Biochemist: Which surface of the target does this binder cover, and what are we starting from?

Structural biologist: The target is a DUF1643 domain-containing protein from unclassified Rhodanobacter. The binder, a 73-residue minibinder, lays its second and third helices across a strand face rich in nonpolar and aromatic side chains, the loops beside it, and a helix offering a tryptophan and an arginine. Both structures and outcomes are computed, not measured: each edit is judged by how favorably a structure prediction model rates the resulting interface.
Target sequence: MMSISPIDPSIRATIFSPDRMYRYALWREVDLLDSRYVLFICLNPSTAGELEDDPSVRRMVDFAKRWGFGALCVANLFAYCSTDPDVMKRAADPVGTFNDEWLVALASRASLVVAAWGKEGSHLSRADQVTELIPNLHCLVRNLDGSPRHPLYVRATTLPSPYP
Starting binder sequence: MSEELREFLRQFLSDLAKGVDSNAELFDIVVDAAEAFREEVRKTYSNPEERIEAMELFMDAAQRAFRELEERR

The two are predicted to dock like this:
Amino acid sequence: MMSISPIDPSIRATIFSPDRMYRYALWREVDLLDSRYVLFICLNPSTAGELEDDPSVRRMVDFAKRWGFGALCVANLFAYCSTDPDVMKRAADPVGTFNDEWLVALASRASLVVAAWGKEGSHLSRADQVTELIPNLHCLVRNLDGSPRHPLYVRATTLPSPYP
Amino acid sequence: MSEELREFLRQFLSDLAKGVDSNAELFDIVVDAAEAFREEVRKTYSNPEERIEAMELFMDAAQRAFRELEERR
């Protein structure tokens, strides 16, 4: 009998393009009775899918729990799925046709929106484009170049602050 | 969890998707519907596993609804 991970969220949803090459949103319920959610905007989706969370998603779920939200939503500057950012950068369309529409929709209903895409968010000016598109962004920590640091590299007790 | 609930949610959310033209419009409606459904789940079920199953059915139906909208566009 397989053991259940003690920190895995129990309810999951993922929005993919029909060919599943793009992931527009990943959703994890944290408290079924609380409708408020935090949106993290990262660089691009990796292998985290419908059944198993990677370490990045697990860390963001922990932030959502610590901050008292009922759910975590993850979206990205580039919706193209790849574990290697260099592969994503070489894709013909790394952003994805519906990504900006999803970013706006998800951000408009979120209680908090956290930019977390790192320095590679400068690729194709995406960080700037999304910063203009989404008001009231926050971040956890700024890297030396001013980019918003990925949650894996931030202390669990960190609180969000306005970004830029 | 009953097949009746699954089919009701599937049809309900599919009908919502047919009435809108954008992901943003559908998402707003789905968020409101999810909140209403969450309240019903709380009242109807005391068993956490049944609550999880019911919300999974809702989320599955919602994902399908977004897919239907995307395929129509």

Biochemist: The first mutant is Asn23Val/Ile52Ser. Asn23 begins the binder's helix 2, against target Glu101 and Trp102, while Ile52 in helix 3 lies on target Ile11. What happens?

Structural biologist: The pair is predicted to improve binding by a large margin, and it becomes the incumbent. Val23 keeps its backbone hydrogen bond to Glu101 and its packing on Glu101 and Trp102. Ser52 makes only light contact with target Pro9, Ile11 and Leu32. A nonpolar side chain probably suits Trp102 better than a polar one, but the two edits are not separated.

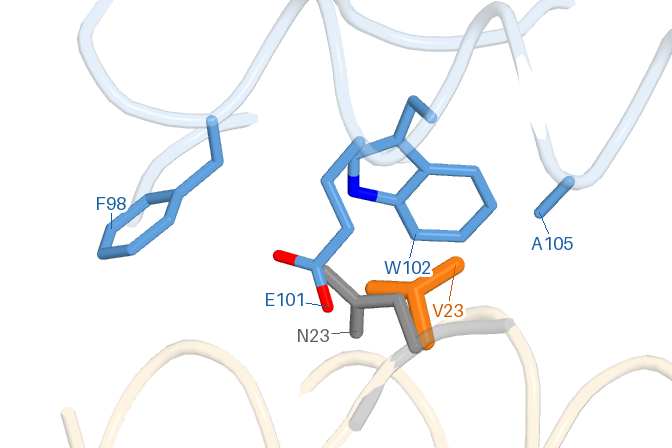
Close-up of binder edit Asn23Val, with the old side chain gray, the new one orange, and target Phe98, Glu101, Trp102 and Ala105 blue. Here and below, any dashes link polar atoms that lie close in one sampled model; the text counts only contacts that most of the models share.

Biochemist: Next, Val23Leu/Glu35Ile. Glu35, midway along helix 2, hydrogen-bonds to the target's Ser35. Does a larger aliphatic at 23 and a nonpolar residue at 35 help?

Structural biologist: Predicted binding is greatly reduced, so the incumbent stays. The binder shifts on the target. Leu23 loses the backbone hydrogen bond and the Trp102 packing, and merely grazes target Phe98. Ile35 packs on target Arg109 but cannot hydrogen-bond to Ser35 through its side chain, which may be part of the cost.

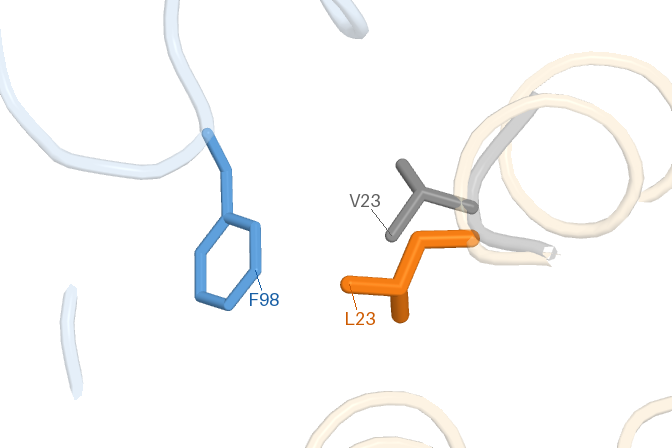
Close-up of binder edit Val23Leu near target Phe98, with the old binder laid onto the new pose.

Biochemist: Then Met59Ile/Glu70Tyr, both in helix 3. Met59 packs on target Ile11 and Trp27; Glu70 packs on Tyr24 and hydrogen-bonds to Trp102.

Structural biologist: This mutant is expected to be a much weaker binder, and the incumbent is kept. Ile59 holds Ile11 and gains Ala13 but loses Trp27, perhaps because its side chain is shorter than methionine's. Tyr70 keeps the hydrogen bond to Trp102 and moves its packing to Pro18 and Phe98. Val23's backbone hydrogen bond to Glu101 also disappears. Which edit does the harm is unclear.

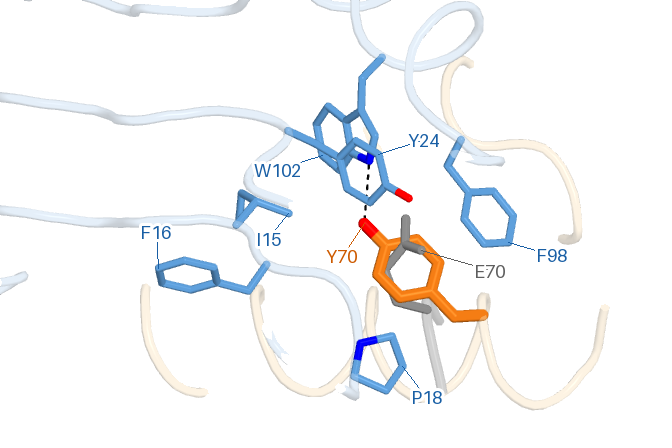
Close-up of binder edit Glu70Tyr, with target Ile15, Phe16, Pro18, Tyr24, Phe98 and Trp102.

Biochemist: What about two positive charges in helix 3, Ser52Arg/Asp60Arg? Ser52 has light contacts, and Asp60 has no steady one.

Structural biologist: Predicted binding is essentially unchanged, so the incumbent remains. Arg52 packs on target Leu32, and Arg60 only brushes Ser10. Both positions probably lie where the interface is loose enough to accept a long, charged side chain.

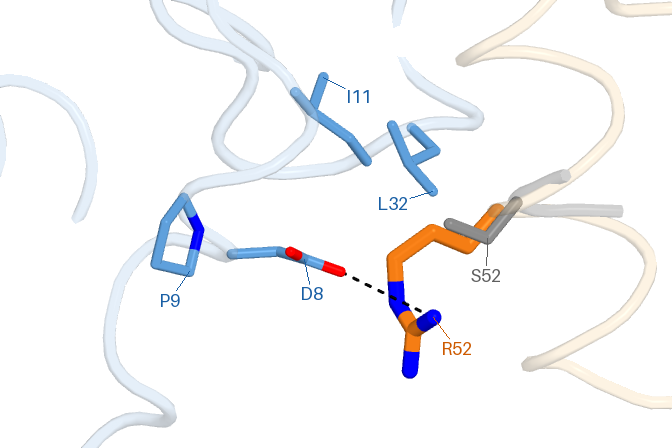
Close-up of binder edit Ser52Arg, with target Asp8, Pro9, Ile11 and Leu32.

Biochemist: Now Asp28Gln/Arg67Pro. Asp28, in helix 2, forms a salt bridge and a backbone hydrogen bond with target Arg109. Arg67, in helix 3, pairs with the binder's own Glu50.

Structural biologist: This one is predicted to bind far more weakly, and the incumbent survives. The model no longer places the binder with confidence, so there are no new contacts to interpret. Gln28 gives up the negative charge facing Arg109, but proline inside a helix, which tends to break it, may matter more.

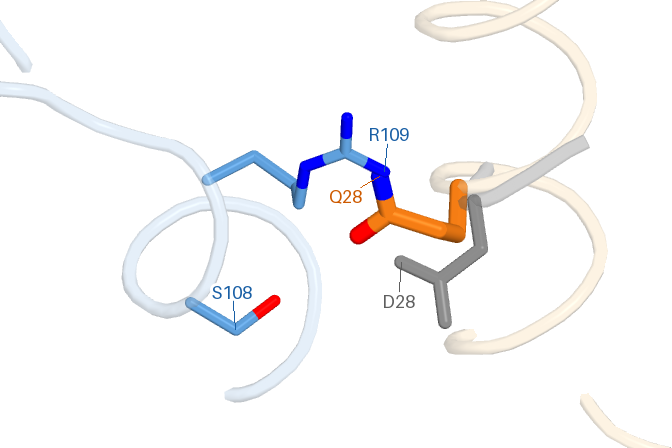
Close-up of binder edit Asp28Gln, laid onto the earlier design's pose, with target Ser108 and Arg109.

Biochemist: Ser22Pro/Met59Phe comes next. Ser22 sits in the loop before helix 2, lightly touching target Glu101. Could an aromatic at 59 use Trp27 better?

Structural biologist: Predicted affinity is much lower, so nothing is carried forward. Phe59 does pack on Trp27, along with Ala13 and Ile15, but the binder adopts a different pose and Pro22 has no steady contact. Phenylalanine is bulkier and more rigid than methionine, which may not suit this spot, though Ser22Pro could equally be responsible.

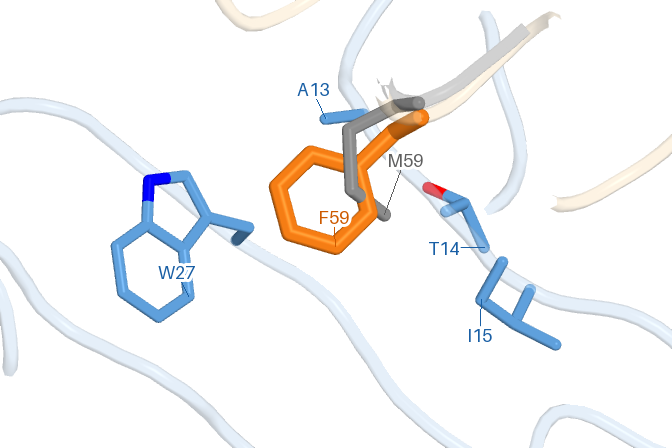
Close-up of binder edit Met59Phe, with the old binder laid onto the new pose and target Ala13, Thr14, Ile15 and Trp27 shown.

Biochemist: Back to position 35, with Glu35Leu/Glu71Arg. Glu71, near the end of helix 3, packs on target Pro18.

Structural biologist: The mutant is predicted to impair binding severely, and the incumbent holds. Leu35 packs on target Tyr37 and Arg109 in place of the hydrogen bond to Ser35, Arg71 loses Pro18, and the pose changes. Leucine's nonpolar side chain cannot replace glutamate's polar contact, a plausible contributor.

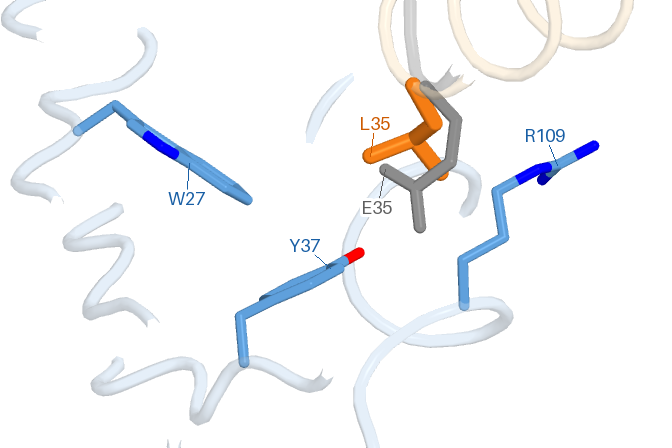
Close-up of binder edit Glu35Leu, with the old binder laid onto the new pose and target Trp27, Tyr37 and Arg109 shown.

Biochemist: Val31Tyr is a single edit. Val31 is in helix 2, packed on target Arg109. Does a large aromatic fit?

Structural biologist: It fits, but predicted binding is about the same, and the incumbent is retained. Tyr31 keeps Arg109, adds packing on Tyr37, and hydrogen-bonds to the backbone of the target's Ser35. Meanwhile Asp28 loses its backbone hydrogen bond to Arg109 and Met59 loses Ile11. Those losses may offset the gains.

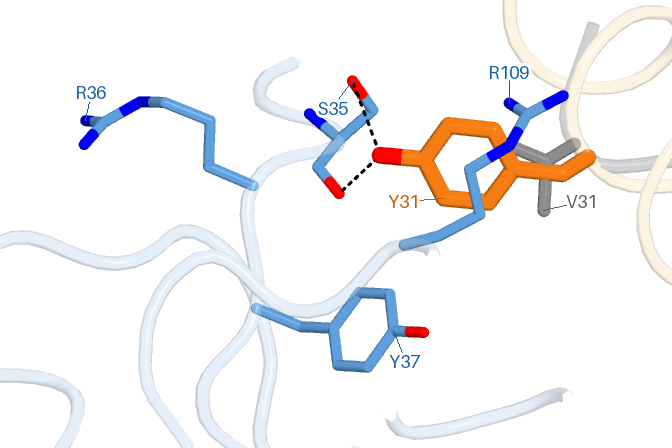
Close-up of binder edit Val31Tyr, with target Ser35, Arg36, Tyr37 and Arg109.

Biochemist: Glu35Asp, alone, keeps the negative charge but shortens the side chain. Is charge enough?

Structural biologist: Apparently not: predicted binding is reduced, and the incumbent stays put. Asp35 only grazes the target's Ser35, and the hydrogen bond is gone. The likely reason is reach, since aspartate is one carbon shorter.

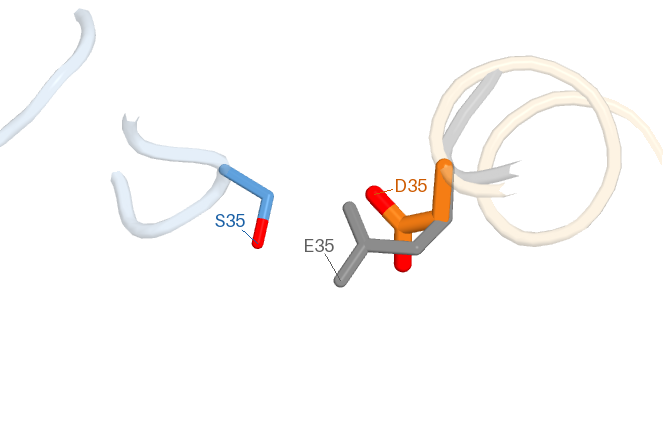
Close-up of binder edit Glu35Asp, with target Ser35.

Biochemist: And Glu35Tyr/Glu71Ala, which offers a longer side chain with a polar end?

Structural biologist: It is expected to be a far weaker binder, so the incumbent is untouched. Tyr35 packs on the target's Ser35 without the hydrogen bond, and Ala71 is too small to keep Pro18. Several neighbors gain contacts, including Arg42 on target Leu33 and Ser52 on Ile11, without rescuing the prediction. Tyrosine's bulk may be a poor match for glutamate's place.

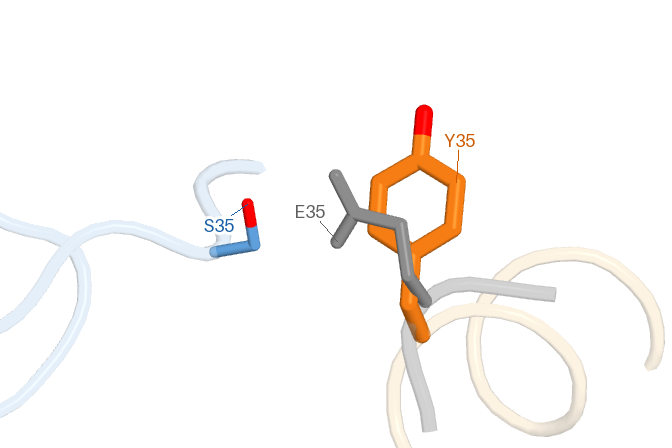
Close-up of binder edit Glu35Tyr, with target Ser35.

Biochemist: Val31Phe/Glu56Gln puts a different aromatic at 31. Glu56, in helix 3, packs on target Ile11.

Structural biologist: Predicted binding is improved, and this mutant becomes the new incumbent. Phe31 packs on Tyr37 as well as Arg109. Gln56 stays on Ile11 and gains a hydrogen bond to the backbone of target Arg12. Removing a negative charge while keeping a polar side chain may help at 56, but the credit cannot be divided between the edits.

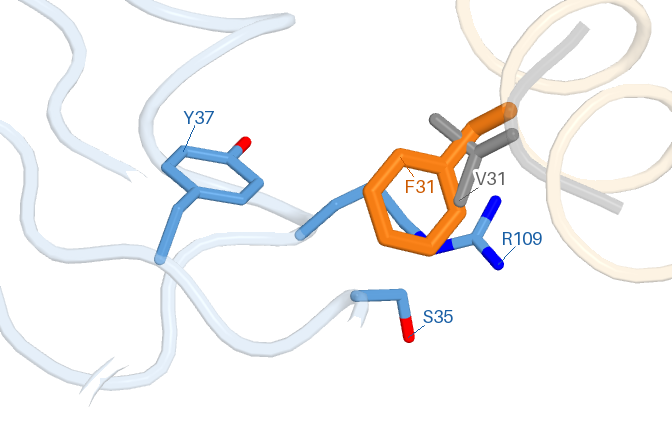
Close-up of binder edit Val31Phe, with target Ser35, Tyr37 and Arg109.

Biochemist: On that background, Ser22Asn/Phe31Tyr gives position 31 a hydroxyl.

Structural biologist: Predicted affinity hardly moves, so Phe31 and Ser22 remain in the incumbent. Tyr31 keeps Tyr37 and Arg109, and adds packing on the target's Ser35 and a hydrogen bond to its backbone. Asn22 still only brushes Glu101. The extra polar contact seems to bring little net gain.

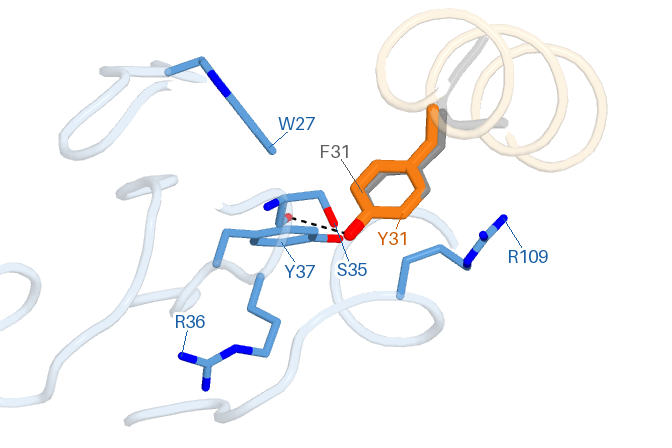
Close-up of binder edit Phe31Tyr, with target Trp27, Ser35, Arg36, Tyr37 and Arg109.

Biochemist: Leu69Trp is another single edit. Leu69 is late in helix 3, with no steady target contact.

Structural biologist: The mutant is predicted to bind more tightly, and it takes over as the incumbent. Trp69 packs on target Phe98, and Val23 now reaches Phe98 too. Arg73 loses its salt bridge with Glu101, evidently an affordable loss. A large aromatic side chain probably suits the exposed ring of Phe98.

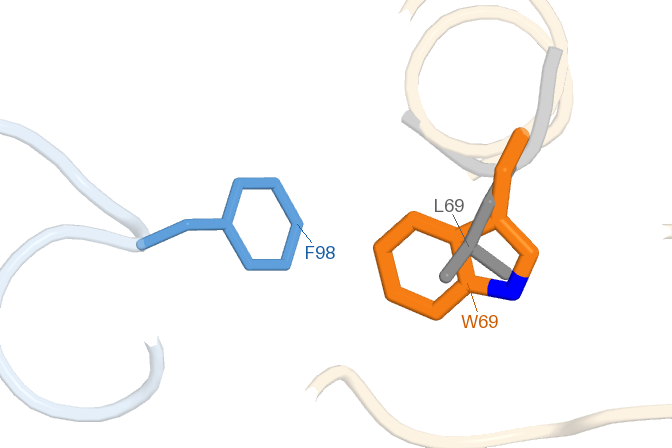
Close-up of binder edit Leu69Trp, with target Phe98.

Biochemist: Arg51Ala trims a long side chain in helix 3 that packs on target Leu32. Is it needed?

Structural biologist: By the prediction, no: binding is unchanged, and the incumbent keeps Arg51. Ala51 only grazes Leu32, and Arg38 loses its packing on the target's Ser35. The contact that arginine makes here is probably worth little.

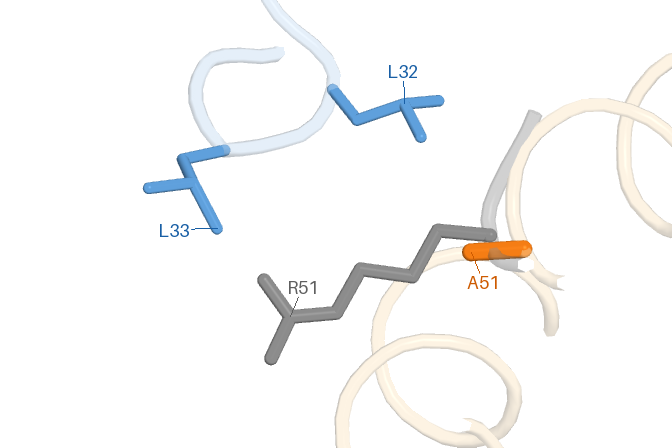
Close-up of binder edit Arg51Ala, with target Leu32 and Leu33.

Biochemist: Val23Pro/Gln56Arg alters two positions changed earlier. Val23 now packs on Phe98, Glu101 and Trp102.

Structural biologist: Predicted binding falls sharply, and the incumbent stands. Pro23 keeps Glu101 and Trp102 but loses Phe98. Arg56 gives up Ile11 and the hydrogen bond to Arg12's backbone, and its positive charge sits close to Arg12's own. That repulsion is a likely contributor, though Pro23 may also do harm. Arg38's salt bridge with target Glu29 is lost as well.

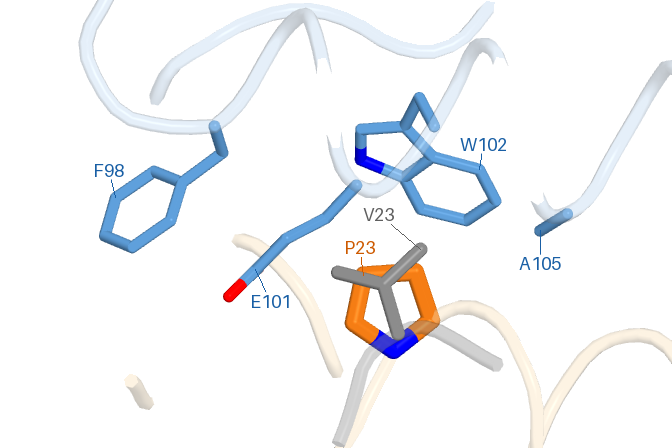
Close-up of binder edit Val23Pro, with target Phe98, Glu101, Trp102 and Ala105.

Biochemist: Does Arg42Tyr, in helix 2 against target Leu33, make better use of that leucine?

Structural biologist: Predicted binding is no different, so Arg42 stays in the incumbent. Tyr42 packs on Leu33 just as arginine does, while Arg38 loses the target's Ser35. Either side chain seems large enough to cover Leu33.

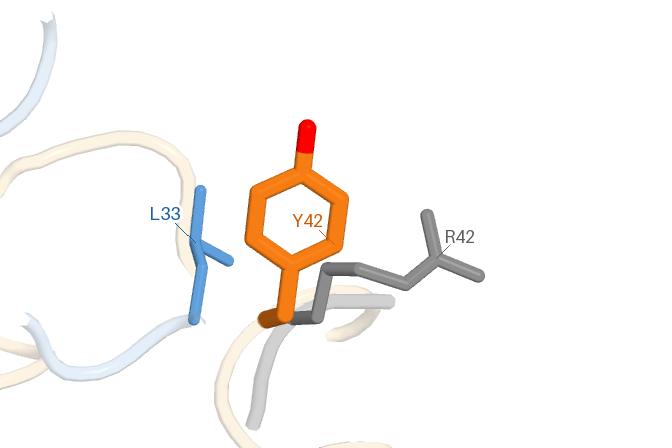
Close-up of binder edit Arg42Tyr, with target Leu33.

Biochemist: Val23Leu/Glu70Tyr brings back two edits in a new combination. Glu70 now packs on target Ser17, Pro18 and Phe98.

Structural biologist: The combination is predicted to weaken binding, and the incumbent is not replaced. Leu23 regains the backbone hydrogen bond to Glu101 and holds Trp102, but loses Phe98. Tyr70 keeps Pro18 and Phe98 and drops Ser17, and Arg67 loses Pro18. Extra bulk may fit poorly here, though the contacts don't say which edit matters more.

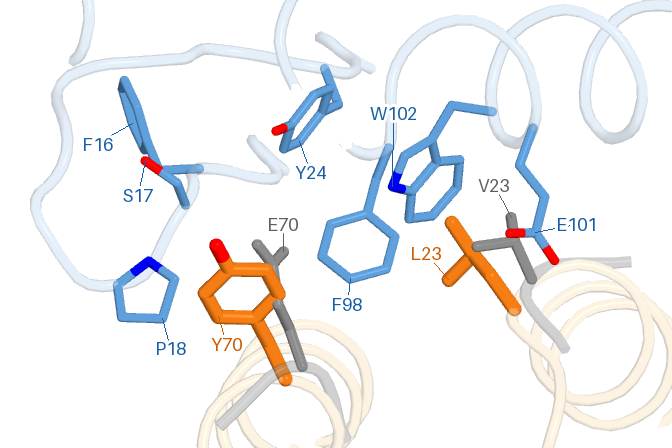
Close-up of binder edits Glu70Tyr and Val23Leu, with target Phe16, Ser17, Pro18, Tyr24, Phe98, Glu101 and Trp102.

Biochemist: And Asp28Lys/Arg67Val, which reverses the charge facing Arg109? Arg67 packs on Pro18.

Structural biologist: Surprisingly, predicted binding is unchanged, and the incumbent is kept. Lys28 loses the salt bridge and puts like charge near Arg109, while Val67 still packs on Pro18. Asp32 also pairs with Arg109 in the incumbent, which may soften the loss.

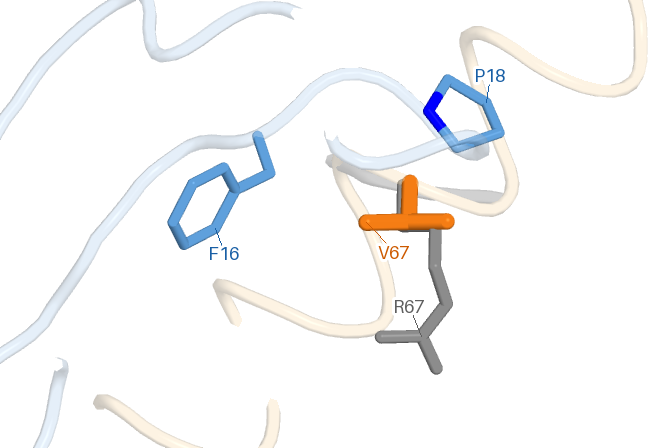
Close-up of binder edit Arg67Val, with target Phe16 and Pro18.

Biochemist: So which design finishes as the best?

Structural biologist: The one carrying Asn23Val, Val31Phe, Ile52Ser, Glu56Gln and Leu69Trp. It is predicted to bind far more tightly than the start, with a confidently modelled interface.
Final binder sequence: MSEELREFLRQFLSDLAKGVDSVAELFDIVFDAAEAFREEVRKTYSNPEERSEAMQLFMDAAQRAFREWEERR

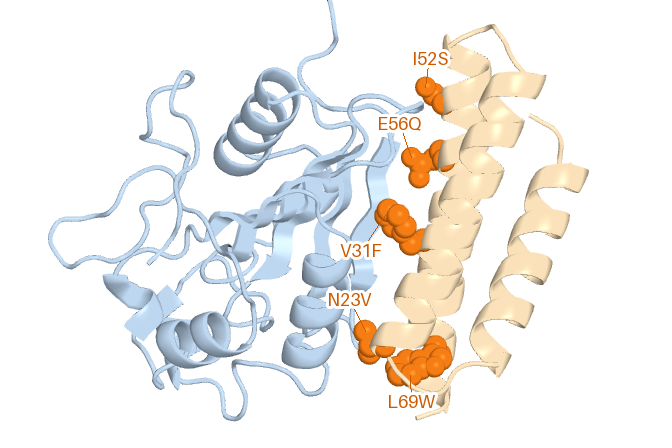
The whole final complex, with the target pale blue, the binder pale orange, and side chains that differ from the start shown as orange spheres.

Biochemist: What does this target want from a binder?

Structural biologist: The predictions most clearly favor two things. Position 35 wants glutamate, long and polar, to hydrogen-bond to the target's Ser35: aspartate alone is worse, and isoleucine, leucine and tyrosine all fare badly, though each with a partner edit. Position 69 wants tryptophan against Phe98, an edit tested alone.

Other lessons are less certain because edits came together. Position 23 favors a modest nonpolar side chain, valine, beside Trp102; mutants with leucine or proline do worse. Position 31 accepts phenylalanine or tyrosine against Tyr37 and Arg109, but tyrosine alone is no better than valine. At 56, neutral glutamine looks preferable to arginine, which faces Arg12. Keeping Met59 and Glu70 is prudent, since every mutant that changes them loses ground.

Biochemist: And where is there freedom, or danger?

Structural biologist: Positions 42 and 51 tolerate the single edits tried, and 52 accepts serine or arginine. Asp28 looks dispensable when paired with Arg67Val, so its salt bridge is not clearly essential. Phe27 on Trp102, Asp32 on Arg109, and Arg38 on Glu29 also carry contacts, but they are untested. Avoid proline within the helices, nonpolar replacements at 35, and added positive charge beside Arg12. All of this is what the predictions favor; real binding remains unknown.